Mutations in a minibinder against a ribosomal protein acetyltransferase

The target is [ribosomal protein bS18]-alanine N-acetyltransferase.

Target sequence: MCTQEGSSANLSGTGVALRPLSPDDIPEMLEIERLGHSHPWTEGIFSDCFKPGYLLSGAWFGERLVGYAVVAYMFDEAHLLNICVHPDTRGLGVGRQLLCHVTETARSEDMSEVLLEVRLSNKVASKLYQKEGFEEIGRRPGYYPSASGREDARVMSLLLYP

Starting binder sequence: EERLEERAERYAERLSESDERGSSSLFLRTLRRLRYFYPDDDDVEVEFNDPRSGRIRRRRRYRIEEVEQFFERMANIHQIRVQ

Predicted starting complex, target first:
């Protein structure tokens, strides 16, 4: 479960703020996406997520976008489809701040669960998810493309009720 | 007229058959856990189980068109994930 202490990145005095994205933000999102992912989403994929039933949240340092998260709601499930942080802001807790926003918003929307898939090789993200209470519930063999062929996904879940 | 559970089952079968690695997509987990009830012509009540115990945790009422949007959203996201 996300702690209130982690959500206080605004209290660092730097002004990393969370607010909704709009389609006008797609160019900045693509820049970050290309820096953070070996197989980045396309512009069309981002555009398709600006629809009812999705939540797109940006992390902003002043007017500069430094991270984002894309969530889809289906039934009582919140699916974290993408989360990315600009490498220039690594180590500042932006990823955790975005993740906490995702989980608290899902709770406020009366969701039962947050779900995600992550590459096995992405140890940094997996560790963050585990620290925030996510548990592995399965694996998807060869789910992701990779330079050497295909890579497994770890499927993780956070229940939003005791 | 095709009922939601028949559409969900057909979609689950396609996801299961197209999985070259023998694993199931996250949506198979969702689709297989749901039971549908029709209290009237425009609404569906969906039963959700606690994944830890398997017991019924809650039932939620949706308009049928909301559930159709969930299926469409799942299909779109599945397309993103298999690229």
């Amino acid at each position: 479960m996300c702690t209130q202490e982690g959500s206080s990145a605004n209290l660092s005095g730097t002004g990393v703020a969370l607010r909704p994205l709009s389609p006008d933000d797609i160019p900045e999102m693509l820049e970050i996406e290309r820096l953070g992912h070996s197989h980045p989403w396309t512009e069309g994929i981002f555009s398709d997520c600006f629809k009812p039933g999705y939540l797109l949240s940006g992390a902003w340092f002043g007017e500069r976008l430094v991270g984002y998260a894309v969530v889809a709601y289906m039934f009582d499930e919140a699916h974290l489809l993408n989360i990315c942080v600009h490498p220039d802001t690594r180590g500042l807790g932006v990823g955790r701040q975005l993740l906490c926003h995702v989980t608290e918003t899902a709770r406020s929307e009366d969701m039962s669960e947050v779900l995600l898939e992550v590459r096995l090789s992405n140890k940094v993200a997996s560790k963050l998810y585990q620290k925030e209470g996510f548990e592995e519930i399965g694996r998807r063999p060869g789910y992701y493309p990779s330079a050497s062929g295909r890579e497994d996904a770890r499927v993780m879940s956070l229940l939003l009720y005791p | 007229e095709e009922r939601l559970e028949e559409r969900a089952e057909r979609y689950a079968e396609r996801l299961s058959e197209s999985d070259e690695r023998g694993s199931s997509s996250l949506f198979l987990r969702t689709l297989r856990r749901l039971r549908y009830f029709y209290p009237d012509d425009d609404d569906v009540e969906v039963e959700f189980n606690d994944p830890r115990s398997g017991r019924i945790r809650r039932r939620r009422r949706y308009r049928i068109e909301e559930v159709e949007q969930f299926f469409e959203r799942m299909a779109n996201i599945h397309q993103i994930r298999v690229q």

All structures and binding effects described here are inferred by computation, not observed.

The first design carries Arg21Asp and Ser25Thr, and it is predicted to impair binding relative to the starting binder, which serves as the reference. Binder Arg21 lies against target Pro141 and Gly142, whereas the shorter aspartate only grazes Gly142. Lost packing may matter more than relief of the repulsion from nearby target Arg150. Binder residue 25 just brushes target Arg140 in either form.

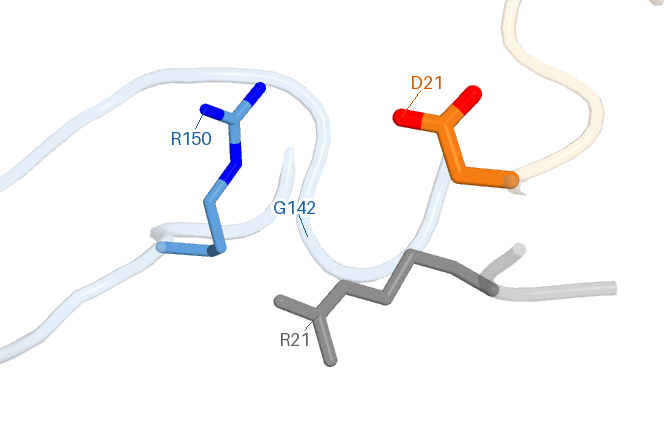
Arg21Asp near target Gly142 and Arg150, with the old binder laid onto the new pose, the old side chain gray, the new one orange and target residues blue. These views use one predicted model apiece and draw its polar contacts as dashes; only those that persist from model to model count as bonds in the text.

With Leu34Phe and Arg81Asn, computed binding goes down. Binder residue 34 rests on target Phe75 before and after. Asparagine at binder position 81 hydrogen-bonds to target Tyr143 but gives up the arginine's salt bridge to Glu117, and binder Leu26, Arg29 and Thr30 each lose some packing. Either mutation could be responsible.

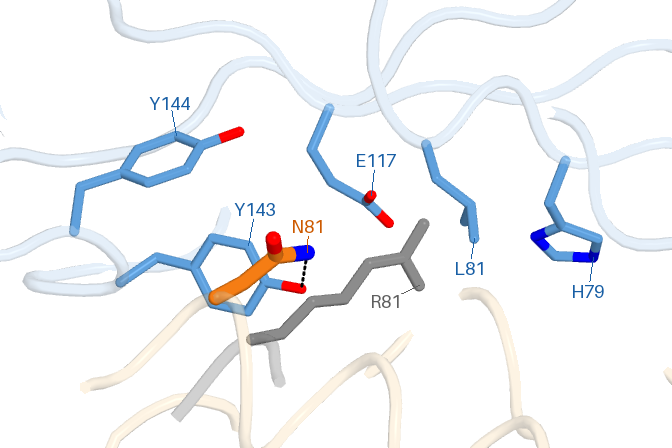
Arg81Asn among target His79, Leu81, Glu117, Tyr143 and Tyr144.

The combination of Arg21Gly, Ser24Arg and Phe70Ala is predicted to be very harmful. Binder positions 21 and 24 let go of the target loop from Arg140 to Gly142. Alanine at binder position 70 still touches target Phe75 but no longer reaches the neighboring methionine. Binder Leu26 also leaves target His79 and Leu115, suggesting that the interface loosens beyond the mutated sites.

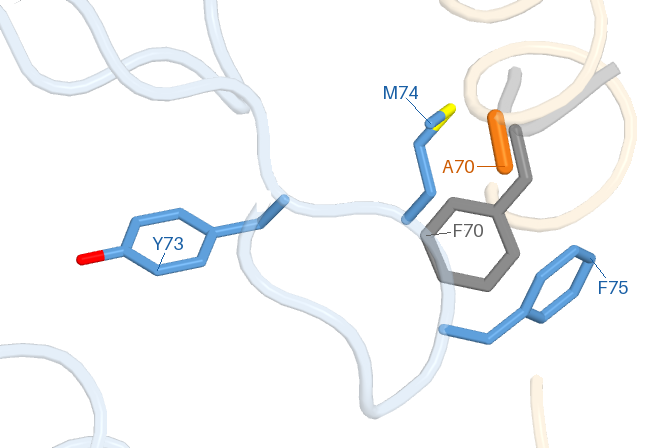
Phe70Ala beside target Tyr73, Met74 and Phe75.

A design with Leu34Val and His78Phe is superior by the score and becomes the reference. The valine keeps the contact with target Phe75, and binder Tyr36 now joins it there. Binder Gly22 gains a backbone hydrogen bond to target Arg140, and binder Ser23 settles against target Tyr143. Valine suits a strand such as this one and may help indirectly. Binder residue 78 has no lasting target contact in either form, so any contribution from it is unexplained.

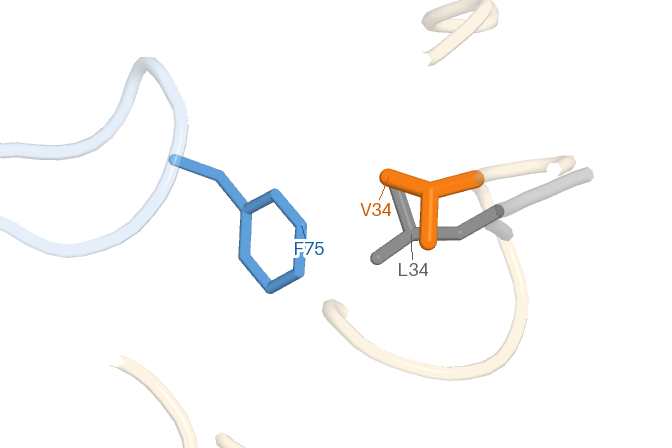
Leu34Val next to target Phe75.

Glu47Leu with Ile77Val is predicted to be harmless but no help, and neither mutation is kept. Binder residue 47 makes no lasting contact with the target. At position 77, in the binder's fourth helix, valine keeps target Leu81 and loses target Met74, so a slightly smaller hydrophobic side chain appears tolerable.

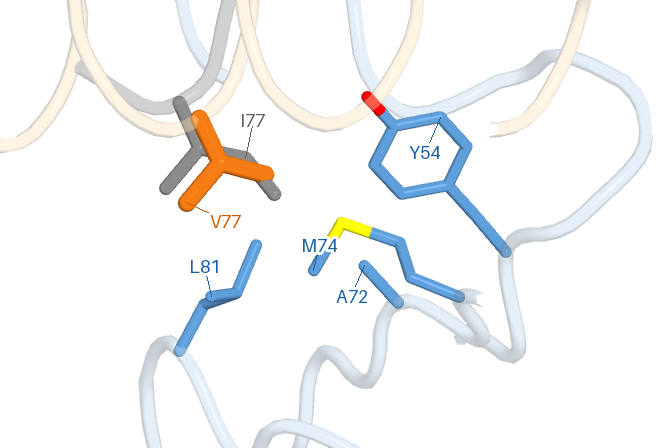
Ile77Val with target Tyr54, Ala72, Met74 and Leu81.

Computed binding drops steeply with Phe48Lys, Pro51Ala and Phe71Asn. In the reference, binder Phe48 and Phe71 both press on target Phe75, while binder Pro51 makes only glancing contacts. The mutant cannot be placed reliably on the target, so its contacts are unknown. Replacing aromatic rings with polar groups around a hydrophobic target residue is a plausible cause.

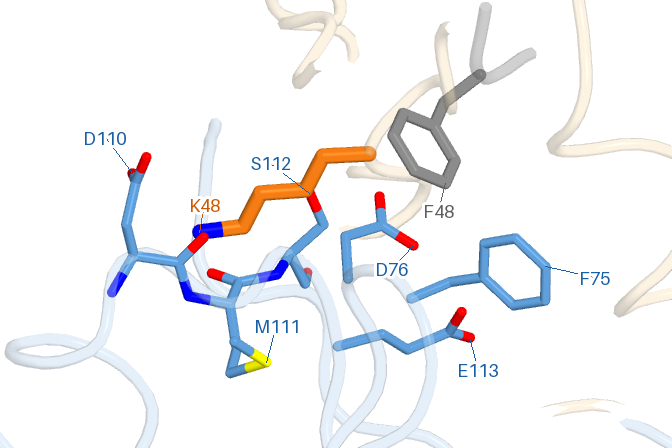
Phe48Lys, laid onto the earlier design's pose, near target Phe75, Asp76 and Asp110 to Glu113.

Phe48His, Arg57Gln and Ile80Glu together are predicted to impair binding severely. In the reference, binder Phe48 covers target Phe75 and Asp76, binder Arg57 hydrogen-bonds to target Ser112 and lies on Tyr161, and binder Ile80 meets target Trp41 and Ile45. No dependable arrangement emerges for the mutant. Charge at a nonpolar contact may be costly, but the three effects cannot be separated.

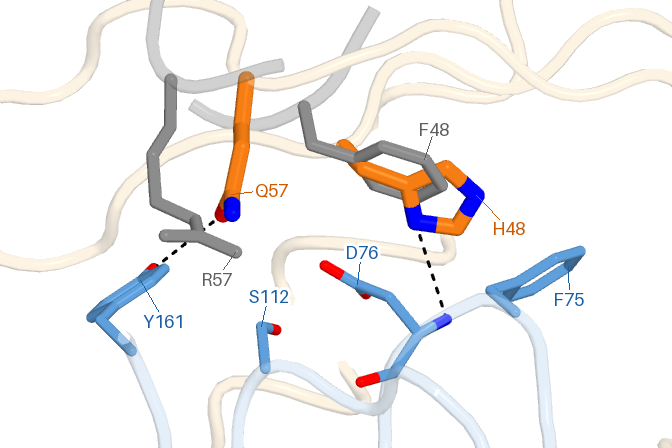
Phe48His and Arg57Gln with target Phe75, Asp76, Ser112 and Tyr161.

The design bearing Arg60Lys and Phe70Ile is inferior by the score. Lysine keeps the charge of binder Arg60 but not its hydrogen bond to the backbone of target Asp110. Isoleucine at binder position 70 still touches target Met74 and Phe75, although binder Tyr36 loses Phe75. Side-chain reach and shape may therefore matter even when the chemical class is preserved.

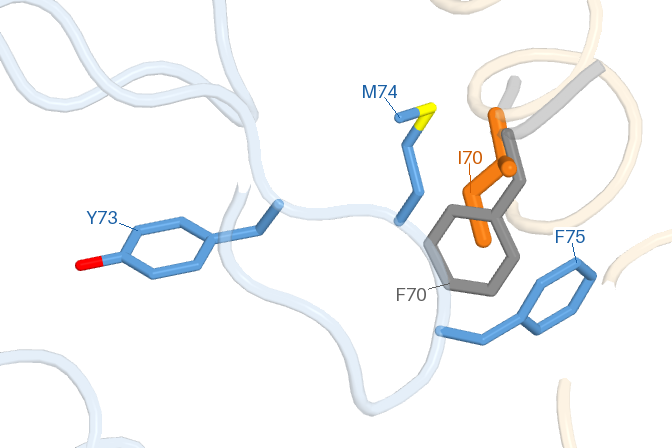
Phe70Ile against target Tyr73, Met74 and Phe75.

Leu26Gln and Phe48Ile send computed binding far down. Leu26, in the binder's third helix, sits on target strand residues His79, Leu115, Glu117 and Val155, whereas glutamine leaves this patch and merely brushes target Arg140. Isoleucine at binder position 48 retains target Asp76 but loses Phe75. Both mutations remove hydrophobic packing, which probably accounts for the decline.

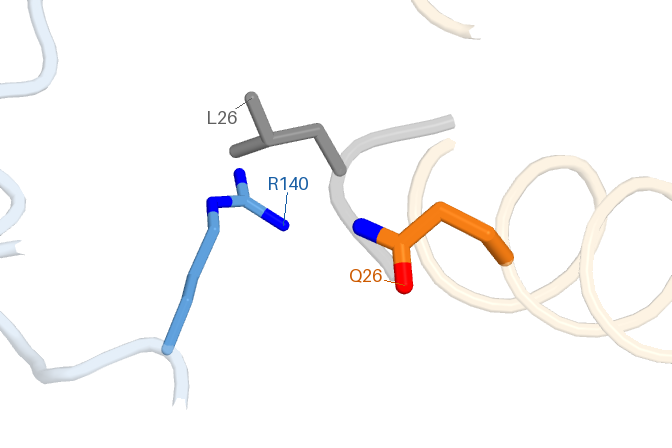
Leu26Gln near target Arg140, with the old binder laid onto the new pose.

Pairing Thr30Ile with Ile77Val is predicted to be harmful. The hydroxyl of binder Thr30 hydrogen-bonds to target Glu77, which isoleucine cannot do, although it still touches target Phe75. Binder Val77 again gives up target Met74. Since that mutation was tolerated alongside Glu47Leu, the loss of threonine is the likelier cause.

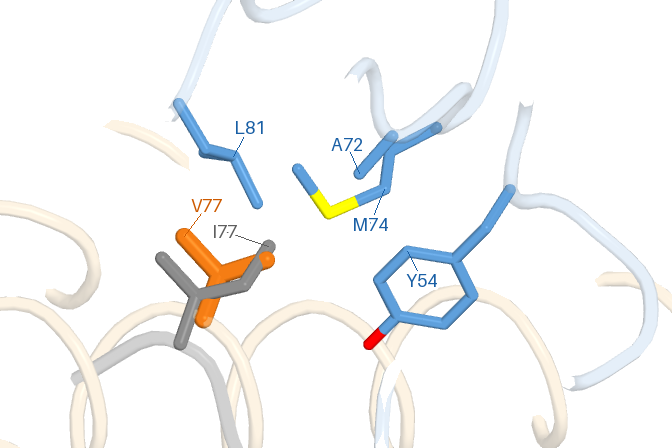
Ile77Val near target Tyr54, Ala72, Met74 and Leu81.

Arg73Gln with Gln83Phe is far inferior by the score. Binder Arg73 lies along target Gly53, Tyr54, Ala72 and Met74 and hydrogen-bonds to the backbone of target Pro52 and Tyr73. Binder Gln83 only skims target Ile45. The mutant has no trustworthy bound position. Glutamine is probably too short to stand in for the arginine, though the added phenylalanine may share the blame.

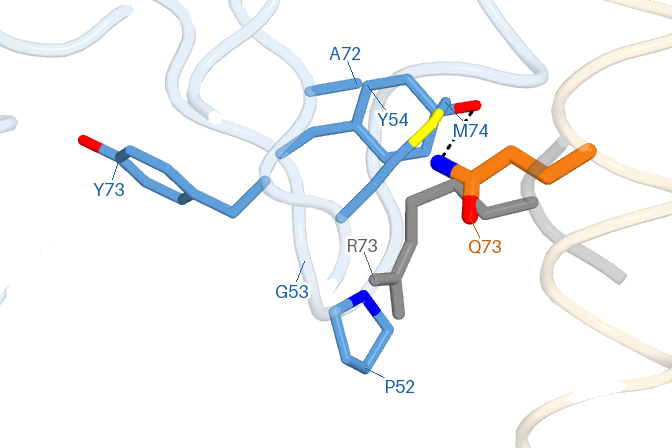
Arg73Gln with target Pro52 to Tyr54 and Ala72 to Met74.

Phe27Pro, Met74Phe and Arg81Gln are jointly predicted to impair binding. Proline at binder position 27 keeps target His79, loses target Met74 and may strain its helix. The binder's new Phe74 touches the same target residues as its predecessor, Met74 and Phe75. Binder Gln81 stays on target Tyr143 and hydrogen-bonds to the backbone of target Leu81, but lacks the salt bridge to Glu117. No single mutation can be held responsible.

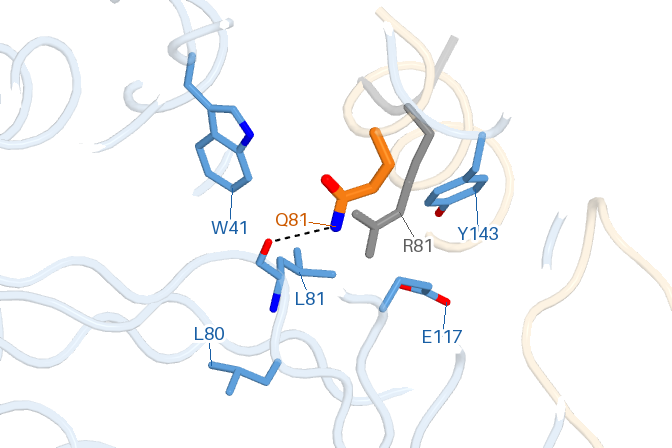
Arg81Gln among target Trp41, Leu80, Leu81, Glu117 and Tyr143.

For Leu26Asn, Arg60Ile and Ile77Asp, computed binding falls sharply. Like glutamine before it, asparagine at binder position 26 fails to reproduce the leucine's packing. Binder Ile60 cannot hydrogen-bond to target Asp110. Binder Asp77 gains a hydrogen bond to target Tyr54, but it loses target Met74 and puts a charge against target Leu81, probably a poor exchange.

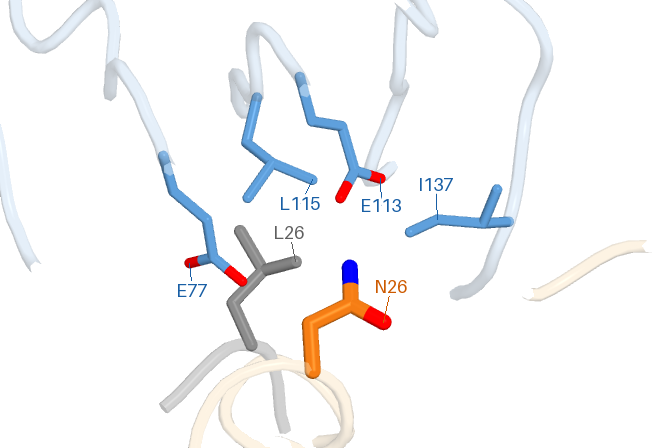
Leu26Asn near target Glu77, Glu113, Leu115 and Ile137, with the old binder laid onto the new pose.

A large predicted impairment of binding follows Ser23Gly, Arg29Ser and Arg33Asn. In the reference, binder Arg29 forms salt bridges with target Glu77 and Glu113, and binder Arg33 with target Asp76 and Glu77. Neither short, neutral replacement holds on to the target, and binder residue 23 loses target Tyr143. The acidic patch seems to need long, positive partners, and a new salt bridge from binder Arg60 to target Asp110 does not compensate.

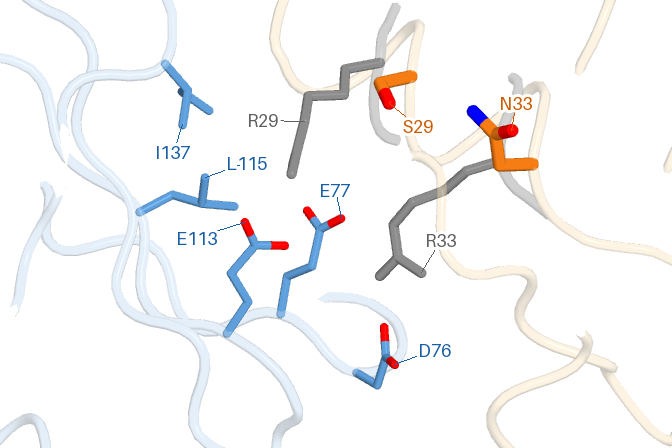
Arg29Ser and Arg33Asn facing target Asp76, Glu77, Glu113, Leu115 and Ile137.

Asp19Gly, Ile80Leu and Arg81Leu are predicted to be helpful as a set, and this design becomes the reference. Binder Leu81 abandons target Glu117 and Tyr143 to nestle against target Trp41, Ile45 and Leu81. Binder residue 80 moves from target Trp41 and Ile45 to Asp48. Binder residue 19 stays clear of the target, although its neighbor Glu20 now touches target Pro141. The Glu117 salt bridge is thus dispensable here, and leucine may repay its loss with hydrophobic packing that asparagine and glutamine could not offer. The individual contributions remain uncertain.

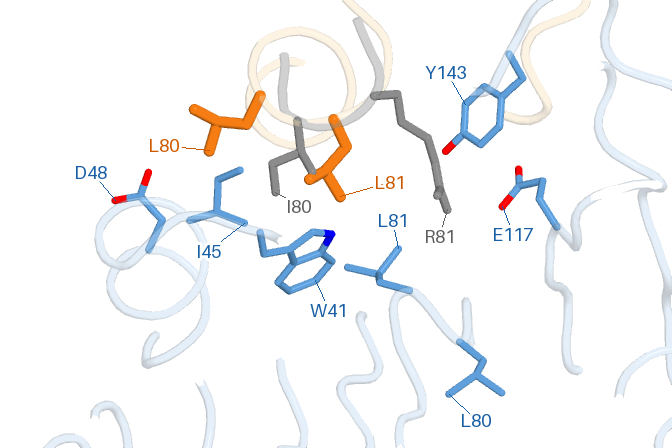
Arg81Leu and Ile80Leu with target Trp41, Ile45, Asp48, Leu80, Leu81, Glu117 and Tyr143.

This reference is the best design overall, carrying Asp19Gly, Leu34Val, His78Phe, Ile80Leu and Arg81Leu. Its predicted binding is far better than that of the starting binder, and its interface is modelled with confidence.

Final binder sequence: EERLEERAERYAERLSESGERGSSSLFLRTLRRVRYFYPDDDDVEVEFNDPRSGRIRRRRRYRIEEVEQFFERMANIFQLLVQ

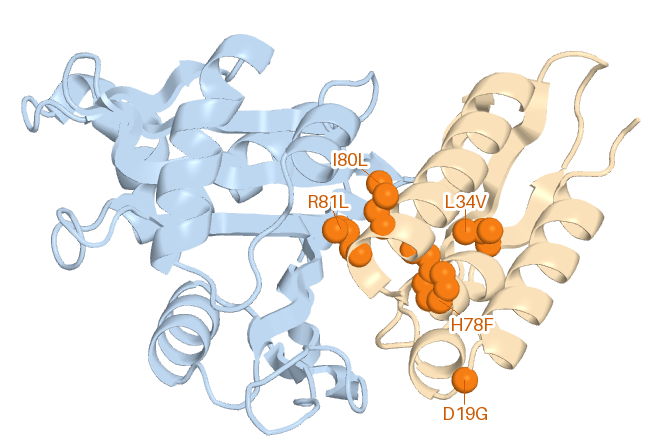
The final complex, with the target pale blue, the binder pale orange and the side chains that differ from the start as orange spheres.

The predictions favor a binder that surrounds target Met74 and Phe75 with hydrophobic side chains, notably phenylalanines at binder positions 27, 48, 70 and 71, joined by Val34, Tyr36 and Met74. They also favor leucine at binder position 26 for target His79, Leu115 and Val155, isoleucine or valine at 77, and leucines at 80 and 81, the latter facing target Trp41, Ile45 and Leu81.

Among polar contacts, the predictions favor arginines at binder positions 29 and 33 for target Asp76, Glu77 and Glu113, with a hydroxyl at 30 for Glu77. Arginine is also preferred at binder positions 21, 60 and 73, where it reaches the target backbone, and at 57 beside target Ser112. Most of these preferences rest on combined mutations and are inferences. They argue against polar or charged groups at the hydrophobic sites, smaller replacements for the phenylalanines around target Phe75, and shortening the arginines that meet the acidic patch or the target backbone.